The target is a Sel1 repeat protein from *Kingella negevensis*; the sequence shown may be a single domain of it.

Target sequence: MKMRAILLAGLMVSSTFTYADKQFTEAEVHEYRQMMQEVGEDWRADNSKAAFAKVKILAKKGFPEAQYILGTLYHDGEGTEANKAQATIWYRKAINQSTNPQIATLAREALTDLEQNRQ

Starting nanobody, numbered sequentially from its first residue: QVQLVESGGGLVQAGGSLRLSCAASGFTIRFSAVHWYRQAPGKEREWVAAILYRGSSTHYADSVKGRFTISRDNAKNTVYLQMNSLKPEDTAVYYCNVDPFWEPGEPENYWGQGTQVTVSA

This is the structural model for those sequences.
């Protein structure tokens, strides 16, 4: 029952508005925290490319916190070449998440700032 | 283990200056929103200032605008509150507070133990 209900809910969720609300297991949250500690260590060691790569991994897993941070890295060219198009994409992904409304607010402000520097 | 340690408080005469520090360990301040709060005896804790992720995004309570400046040193993993033109009304315990927005979900904010600032007339 539970496996079939989970699979059916998973299949049905692929066609619903819950795309913005990804739930993470405790193990996934733990991995996030460990990797973000490594990001901090890389950053303090002036290893911004490695820090960028780790943030990108977490953002692709759907963590809105990492999606916002990745947007800022592309925005300012930190650990990567500055790229307004990529910054916009990742800010919008973070805005669409309801699991961290403070991050959505920060991402919305950052996107507005980015767009003000465009024609 | 996340820790925040405030320092730089003390006794100062009105019109003087102090610089408070909030040193962080167990995470990087680079990706954090940091606030300063203060609490005077018998009063509720009040918000003073904030520095957001992009260092140009600073905010201040009206009572301190023009006198206090918040800044961040990512290399030292530390946030500062430069307090100028101090008044007796600024006497309080000052706390730094870190919004752990890098943590998924709705985690509680981290607080330091505070540093006392006393401004004599």
């Amino acid at each position: 029952m539970k496996m079939r209900a989970i699979l059916l809910a998973g299949l049905m969720v692929s066609s619903t508005f819950t795309y913005a609300d990804k739930q993470f297991t405790e193990a996934e949250v733990h991995e996030y925290r460990q990797m973000m500690q490594e990001v901090g260590e890389d950053w303090r060691a002036d290893n911004s490319k490695a820090a960028f790569a780790k943030v990108k991994i977490l953002a692709k897993k759907g963590f809105p916190e990492a999606q916002y941070i990745l947007g800022t890295l592309y925005h300012d060219g930190e650990g990567t070449e500055a790229n307004k198009a990529q910054a916009t994409i990742w800010y919008r992904k973070a805005i669409n998440q309801s699991t961290n409304p403070q991050i959505a607010t920060l991402a919305r402000e950052a996107l507005t700032d980015l767009e003000q520097n465009r024609q | 283990q996340v820790q925040l340690v405030e320092s730089g408080g003390g006794l100062v005469q009105a019109g003087g200056s102090l610089r408070l520090s909030c040193a962080a360990s167990g995470f990087t301040i680079r990706f954090s929103a940091v606030h300063w709060y203060r609490q005077a005896p018998g009063k509720e804790r009040e918000w003073v200032a904030a520095i957001l992720y992009r260092g140009s995004s600073t905010h201040y309570a009206d009572s301190v605008k023009g006198r206090f400046t918040i800044s961040r040193d990512n290399a030292k993993n530390t946030v500062y509150l430069q307090m100028n033109s101090l008044k007796p009304e600024d006497t309080a315990v000052y706390y730094c507070n870190v919004d752990p927005f890098w943590e998924p979900g709705e985690p509680e904010n981290y607080w330091g133990q505070g540093t006392q600032v006393t401004v004599s007339a």

Every structure and every outcome described here is computed by a model; none has been measured at the bench.

## F101V

Binding of this nanobody to the target, given F101V, is predicted to rise. The substitution sits in CDR3 and replaces a large aromatic side chain with a small branched one. For the starting design the model settles on no reliable placement, so what F101 does at the interface cannot be described. In the variant, V101 packs against the target's I103. A plausible reading is that a compact aliphatic side chain suits this aliphatic neighbour. V101 is carried forward into the template.

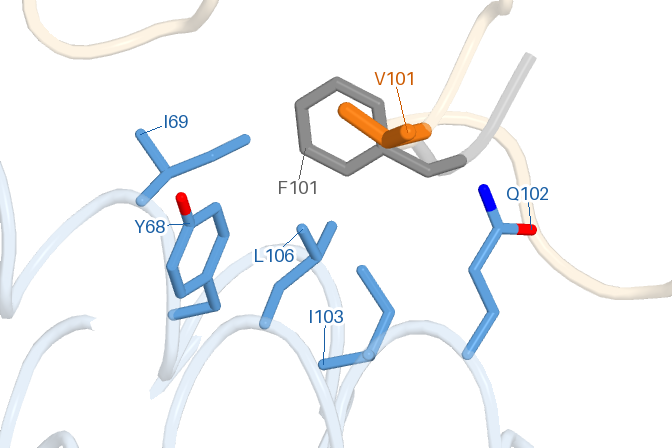
Close-up of F101V, with the old side chain in gray, the new one in orange and the target's residues, including I103 and L106, in blue. Each close-up shows one of several predicted models, with close polar atoms joined by dashes; the discussion ignores those that don't recur across predictions.

## F31W, L52N, W102Q

It is the set F31W, L52N and W102Q, one substitution in each CDR, whose consequences are reported here: predicted binding improves. In CDR1, F31 lies against the target's M36, V39, W43 and I69. W31 keeps W43 and I69, adds T72 and L73, and hydrogen-bonds to T72, while its backbone bonds to Y68. In CDR2, L52 has no lasting contact and N52 only grazes the target's D113. In CDR3, binder residue 102 keeps its backbone hydrogen bond to Y32 and its packing on M36 despite the change from tryptophan to glutamine.

The whole pose shifts as well. The binder's Y53 gives up Y68 but gains packing on T72 and hydrogen bonds to H75 and D76, and T28 leaves G40. Tryptophan can both pack and hydrogen-bond, which may help at position 31, but the three substitutions arrive together and none can be credited alone. All three enter the template.

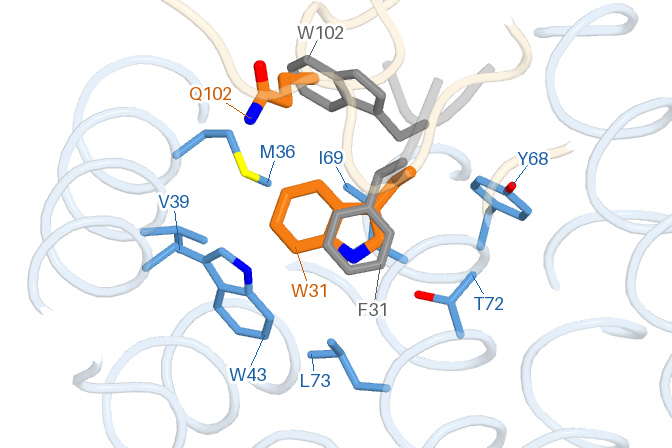
Close-up of F31W and W102Q, the old binder laid onto the new pose, with target residues M36, W43, Y68, I69 and T72.

## W31Y

Flagging W31Y: predicted to be far looser than the template. In the template, W31 of CDR1 packs on the target's W43, I69, T72 and L73, hydrogen-bonds to T72, and bonds to Y68 through its backbone. With tyrosine there, the model no longer finds a dependable placement, so no replacement contacts can be read. Tyrosine is also aromatic and polar at its tip, but it is smaller, and it may fill this largely hydrophobic area less well. The template keeps W31.

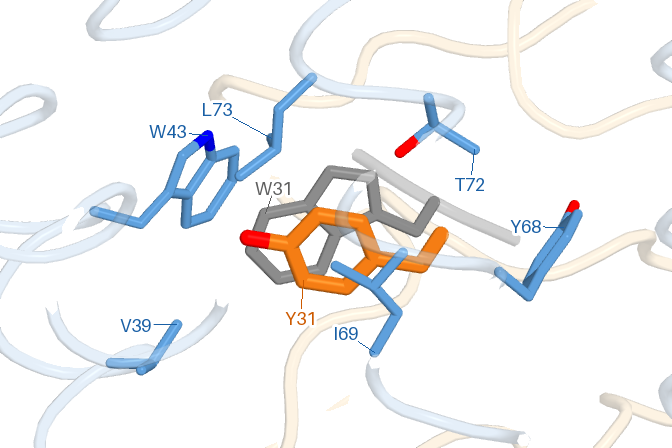
Close-up of W31Y, with target residues W43, Y68, I69, T72 and L73.

## P100V, N109H

Regarding the target, the variant with P100V and N109H is predicted to be a better binder than the template. Both substitutions lie in CDR3. Position 100 has no lasting contact with the target either as proline or as valine. At position 109, histidine keeps the hydrogen bond that asparagine makes to the target's Q102.

The differences appear at neighbouring binder residues: P104 now packs on R33 and P107 on the target's Q102, while E106 lets go of N100 and P101. These contacts do not clearly explain the gain, and the two substitutions cannot be separated. Both are carried forward.

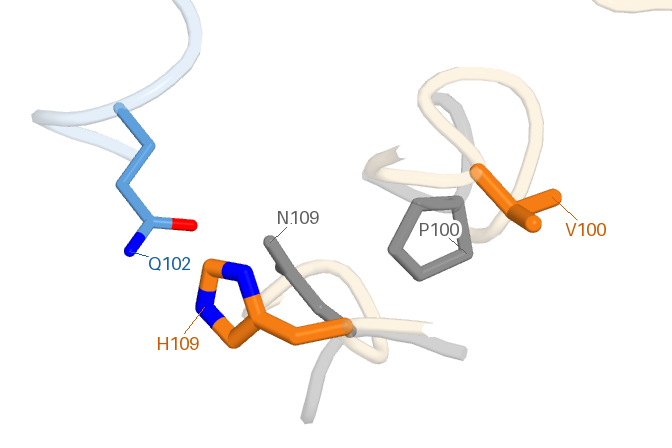
Close-up of P100V and N109H, with target residue Q102.

## R54G, D99S, E103D

After R54G, D99S and E103D, the predicted affinity for the target is far lower. In CDR2, R54 packs on the target's H75 and forms salt bridges with D76 and D113; G54 has no lasting contact. In CDR3, D99 only brushes the target's Q102, and S99 loses even that. E103 lightly touches Y32, R33 and E65, whereas D103 forms a salt bridge with R33.

Elsewhere, the binder's S57 gains a hydrogen bond to D113, while W31 loses its packing on T72 and its bonds to T72 and Y68. Glycine has no side chain with which to answer two acidic residues, which may matter most here, though the trio does not isolate it. The template is unchanged.

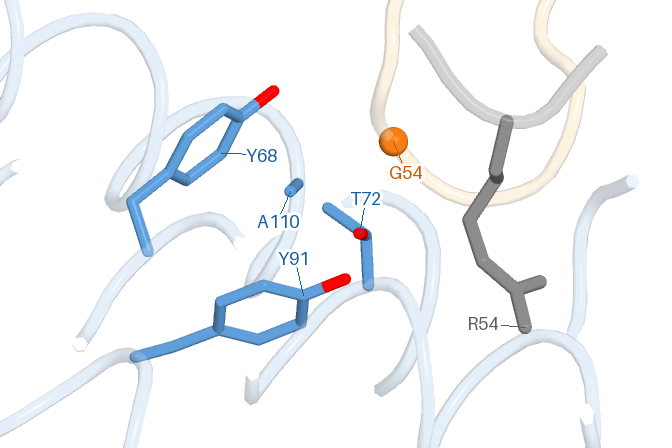
Close-up of R54G, the old binder laid onto the new pose, with target residues Y68, T72, Y91 and A110.

## N52S, Y53L, P104I

Binding of this nanobody to the target, given N52S, Y53L and P104I, is predicted to drop sharply. In the template, N52 of CDR2 merely grazes the target's D113. Its neighbour Y53 does much more, packing on T72 and D76 and hydrogen-bonding to H75, D76 and Y91. In CDR3, P104 packs on Y32 and R33. The variant yields no trustworthy placement, so the fate of these contacts is unknown. Losing tyrosine's polar group is one possible cause, but this set alone cannot assign it. The template stays as it is.

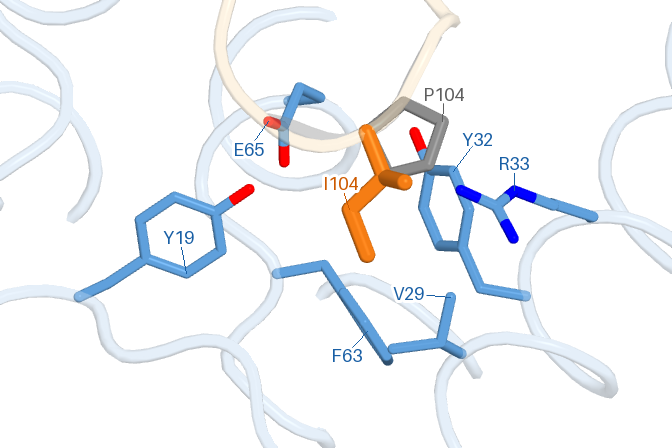
Close-up of P104I from this set, with target residues V29, Y32, R33, F63 and E65.

## Y53L

It is Y53L, alone in CDR2, whose consequences are reported here: predicted binding worsens greatly. The template's Y53 packs on the target's T72 and D76 and hydrogen-bonds to H75, D76 and Y91. With leucine the model again offers no dependable pose. Leucine is hydrophobic and cannot make side-chain hydrogen bonds, a likely liability among these polar neighbours. This single substitution is enough to produce a large predicted loss, so it could account for much of the previous variant's result. Y53 remains in the template.

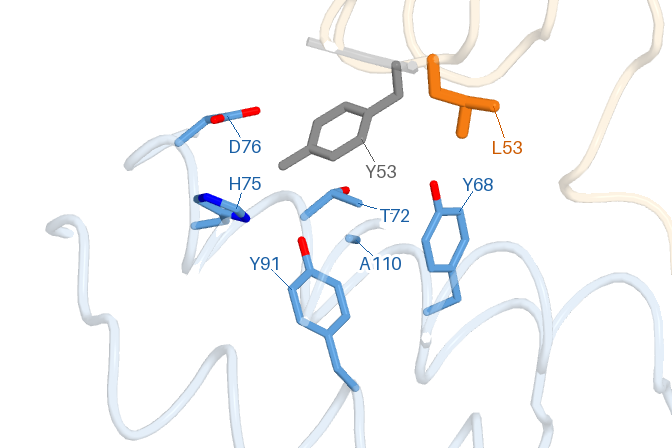
Close-up of Y53L, with target residues T72, H75, D76 and Y91.

## A33P

Flagging A33P: predicted to be tighter than the template. In CDR1, A33 makes only slight contact with the target's L106, while P33 packs firmly against it. The binder's W31 loses its hydrogen bond to T72 in the same model. Proline offers more nonpolar surface than alanine, and the fuller contact with leucine may outweigh that lost bond. P33 is carried forward into the template.

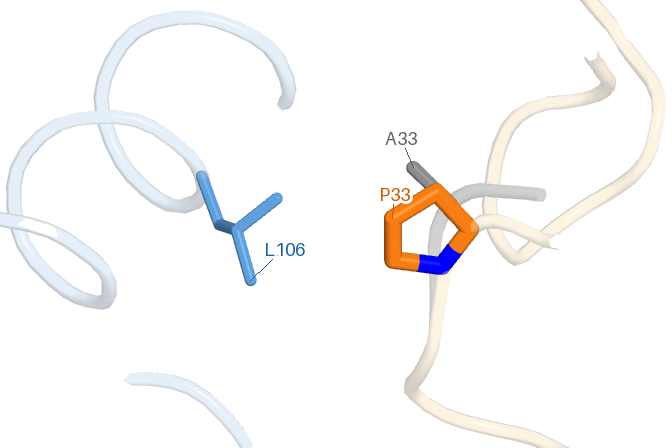
Close-up of A33P, with target residue L106.

## R30F

Regarding the target, the R30F variant is predicted to be a far worse binder than the template. R30, in CDR1, packs on the target's W43 and forms a salt bridge with E78. F30 still packs on W43 but leaves E78 unanswered. Since the aromatic contact survives, the missing positive charge is the likeliest reason for the loss. The template keeps R30.

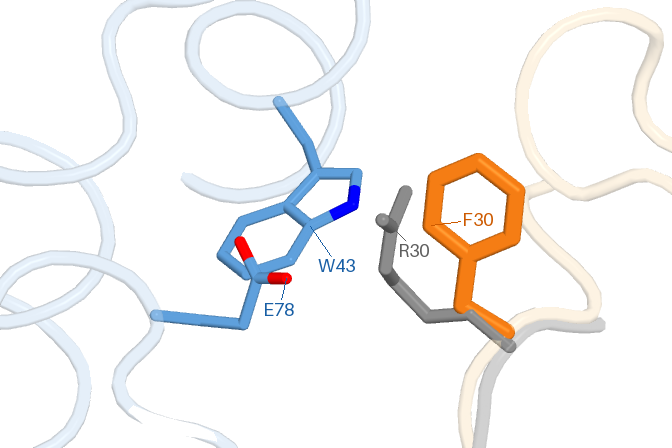
Close-up of R30F, with target residues W43 and E78.

## R30W, S56T

After R30W and S56T, the predicted affinity for the target is much lower. In CDR1, W30 packs on both W43 and E78 of the target, but the salt bridge that R30 makes with E78 is gone. In CDR2, T56 preserves the hydrogen bond that S56 makes to D113. Among the binder's other residues, R54 gains a hydrogen bond to H75 and Y53 no longer packs on D76. Touching E78 with an uncharged ring probably does not replace a charge pairing, although the effect of S56T is not isolated. Neither substitution is kept.

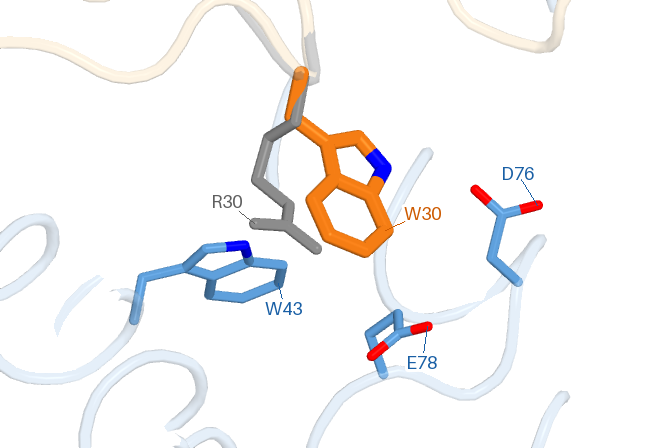
Close-up of R30W, with target residues W43, D76 and E78.

## R30V, P104S, P107L

Binding of this nanobody to the target, given R30V, P104S and P107L, is predicted to fall heavily. The template's R30 packs on the target's W43 and pairs with E78; in CDR3, P104 packs on Y32 and R33, and P107 on Q102. No reliable pose emerges for the variant, so its new contacts cannot be described. Valine at position 30 carries no charge to offer E78, consistent with the loss, but the two CDR3 substitutions may contribute too. The template is retained.

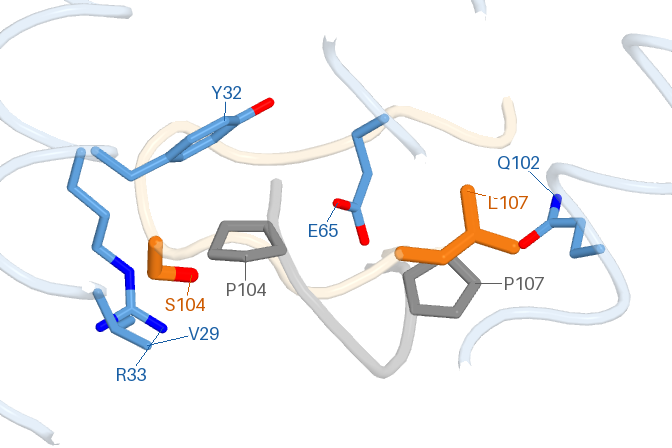
Close-up of P104S and P107L, the variant laid onto the earlier design's pose, with target residues Y32, R33 and Q102.

## P33V, N52K

It is the pair P33V and N52K whose consequences are reported here: predicted binding worsens by a wide margin. In CDR1, V33 still packs on the target's L106, as P33 does. In CDR2, N52 barely meets D113, whereas K52 forms a salt bridge with the target's E109.

The pose moves, however. The binder's W31 gains V39 but loses its backbone bond to Y68, Y53 loses its hydrogen bond to Y91, and R54 loses its salt bridge with D113. P104 gains packing on F63. The new charge pairing apparently fails to repay these losses, and which substitution drives the shift is unresolved. The template does not change.

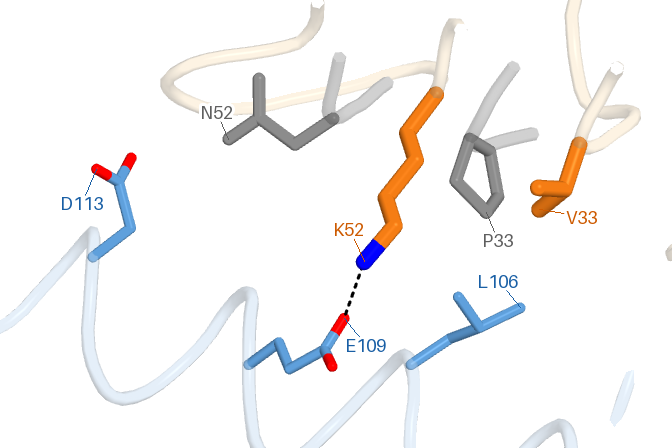
Close-up of P33V and N52K, with target residues L106, E109 and D113.

## P104I

Flagging P104I: predicted to be about indistinguishable from the template. In CDR3, P104 packs on the target's Y32 and R33. I104 keeps both and reaches V29 and F63 as well. In exchange, the binder's E103 loses its salt bridge with R33, and the backbone of G105 loses its hydrogen bonds to E65 and N100. Added hydrophobic contact and lost polar contact may roughly cancel. With no predicted gain, I104 is not carried forward.

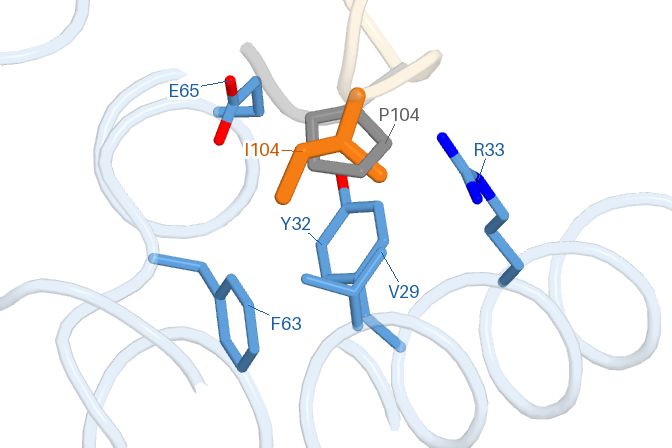
Close-up of P104I, with target residues V29, Y32, R33, F63 and E65.

## R30Y, W31L, P107I

Regarding the target, the variant with R30Y, W31L and P107I is predicted to be a much worse binder than the template. In CDR1, R30 packs on the target's W43 and pairs with E78, while W31 packs on M36 and I69 and bonds to Y68 through its backbone. In CDR3, P107 packs on Q102. The model gives the variant no placement that can be relied on. The set removes both the positive charge and the large aromatic group from CDR1, a plausible cause, but the three effects cannot be told apart. The template stands.

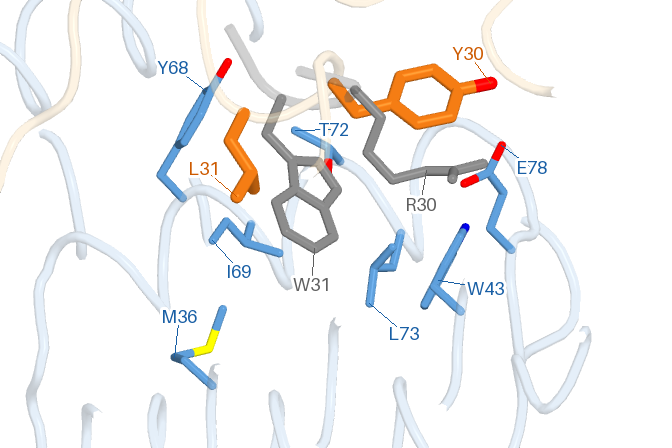
Close-up of R30Y and W31L, the variant laid onto the earlier design's pose, with target residues M36, W43, Y68, I69 and E78.

## W31F, R54G, P104F

After W31F, R54G and P104F, the predicted affinity for the target is lower. In CDR1, F31 packs on the target's V39, W43 and I69, but the M36 contact and the backbone bond to Y68 disappear. In CDR2, G54 keeps only a backbone hydrogen bond to D76, without R54's salt bridges to D76 and D113 or its packing on H75. In CDR3, F104 packs on F24, V29, Y32 and F63, leaving R33.

The pose shifts, and the binder's Y53 loses its contacts with H75 and D76. T28 gains packing on W43, and R30 gains hydrogen bonds to T72. More aromatic contact at position 104 does not offset the overall loss, perhaps because charged contacts are gone; the set leaves this open. None of the three is kept.

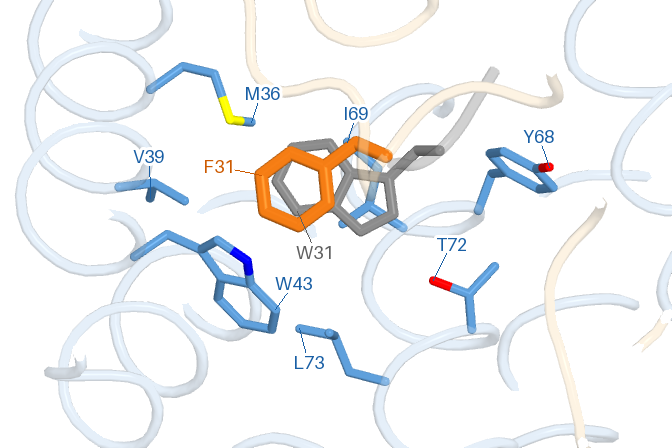
Close-up of W31F, with target residues M36, V39, W43, Y68 and I69.

## W31Q, R54L, P107H

Binding of this nanobody to the target, given W31Q, R54L and P107H, is predicted to drop by a large amount. The template's W31 packs on the target's M36 and I69, R54 packs on H75 and pairs with D76 and D113, and P107 packs on Q102. The variant gives no pose firm enough to interpret. Glutamine puts a polar group where the target is largely hydrophobic, and leucine puts a nonpolar one beside acids. That double mismatch is a reasonable suspicion, not an isolated cause. The template is unchanged.

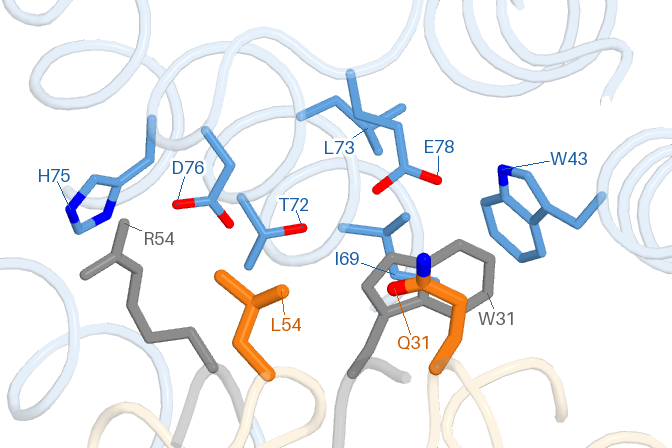
Close-up of W31Q and R54L, with target residues W43, I69, H75, D76 and E78.

## R30N

It is R30N, alone in CDR1, whose consequences are reported here: predicted binding worsens. N30 retains the packing on the target's W43 but not the salt bridge that R30 forms with E78. Asparagine is polar yet uncharged, so the result suggests that polarity alone does not satisfy this spot. The predicted loss is plain, though smaller than with phenylalanine at the same position. R30 stays in the template.

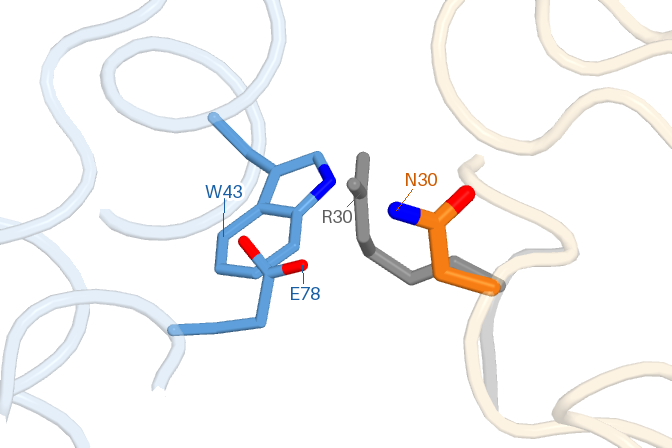
Close-up of R30N, with target residues W43 and E78.

## R54N, Q102K, P107H

Flagging R54N, Q102K and P107H: predicted to be far looser than the template. In CDR2, N54 keeps a hydrogen bond to the target's D76 but loses the salt bridges to D76 and D113 and the packing on H75. In CDR3, the binder's Q102 packs on M36 and bonds to Y32 through its backbone; K102 only brushes Y32. H107 still packs on the target's Q102 and adds a hydrogen bond to it.

The pose shifts too. The binder's V101 trades L106 for E65, P104 trades R33 for F63, and the backbone of G105 loses its bond to N100. The loss of arginine's charge beside two acids is a likely contributor, but the set does not isolate it. The template is retained.

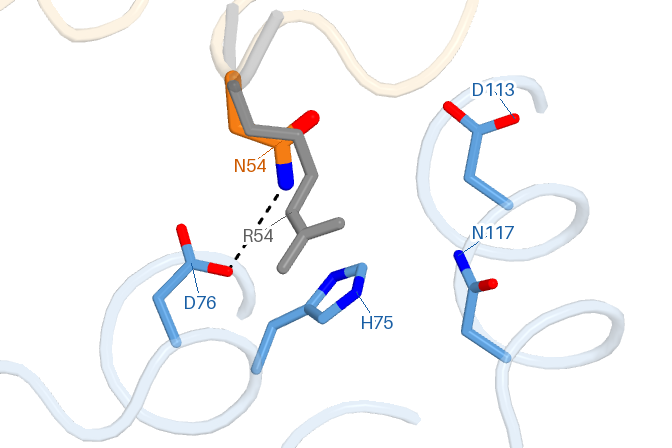
Close-up of R54N, with target residues H75, D76 and D113.

## Best design

The best design by prediction is the template established with A33P. It differs from the starting nanobody by F31W, A33P, L52N, P100V, F101V, W102Q and N109H, and is predicted to bind far better. Its modelled interface carries moderate confidence.

Final nanobody: QVQLVESGGGLVQAGGSLRLSCAASGFTIRWSPVHWYRQAPGKEREWVAAINYRGSSTHYADSVKGRFTISRDNAKNTVYLQMNSLKPEDTAVYYCNVDVVQEPGEPEHYWGQGTQVTVSA

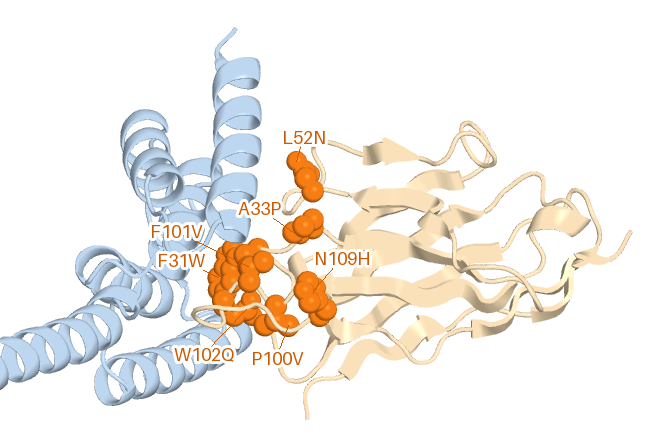
The whole final complex, with the target in pale blue, the binder in pale orange and the side chains that differ from the start as orange spheres.

## What this target wants from a binder

The predictions favor a binder that pairs hydrophobic packing with well-placed positive charge. In CDR1, position 30 calls for arginine, which packs on the target's W43 and pairs with E78; phenylalanine and asparagine each lose ground alone, though both keep W43. Position 31 favors tryptophan over the target's M36 and I69. Tyrosine fails there on its own, while phenylalanine, leucine and glutamine appear only in losing combinations. Position 33 favors proline over alanine against L106.

In CDR2, position 53 needs tyrosine, able to pack and hydrogen-bond among T72, H75, D76 and Y91; leucine is to be avoided. Arginine at position 54 answers D76 and D113. Glycine, leucine and asparagine there all accompany predicted losses, but never alone, so that lesson is probable rather than settled. S56 also bonds to D113, a contact threonine can preserve.

In CDR3, small, aliphatic V101 is favored over phenylalanine beside I103 and L106. Position 104 tolerates proline or isoleucine about equally, so extra hydrophobic bulk is no assured gain. Glutamine at 102 and proline at 107 belong to the best design, but their replacements are tested only in groups. Above all, the predictions advise against giving up the CDR1 charge, the tryptophan or the CDR2 tyrosine, and against trusting one new contact to make up for a shifted pose.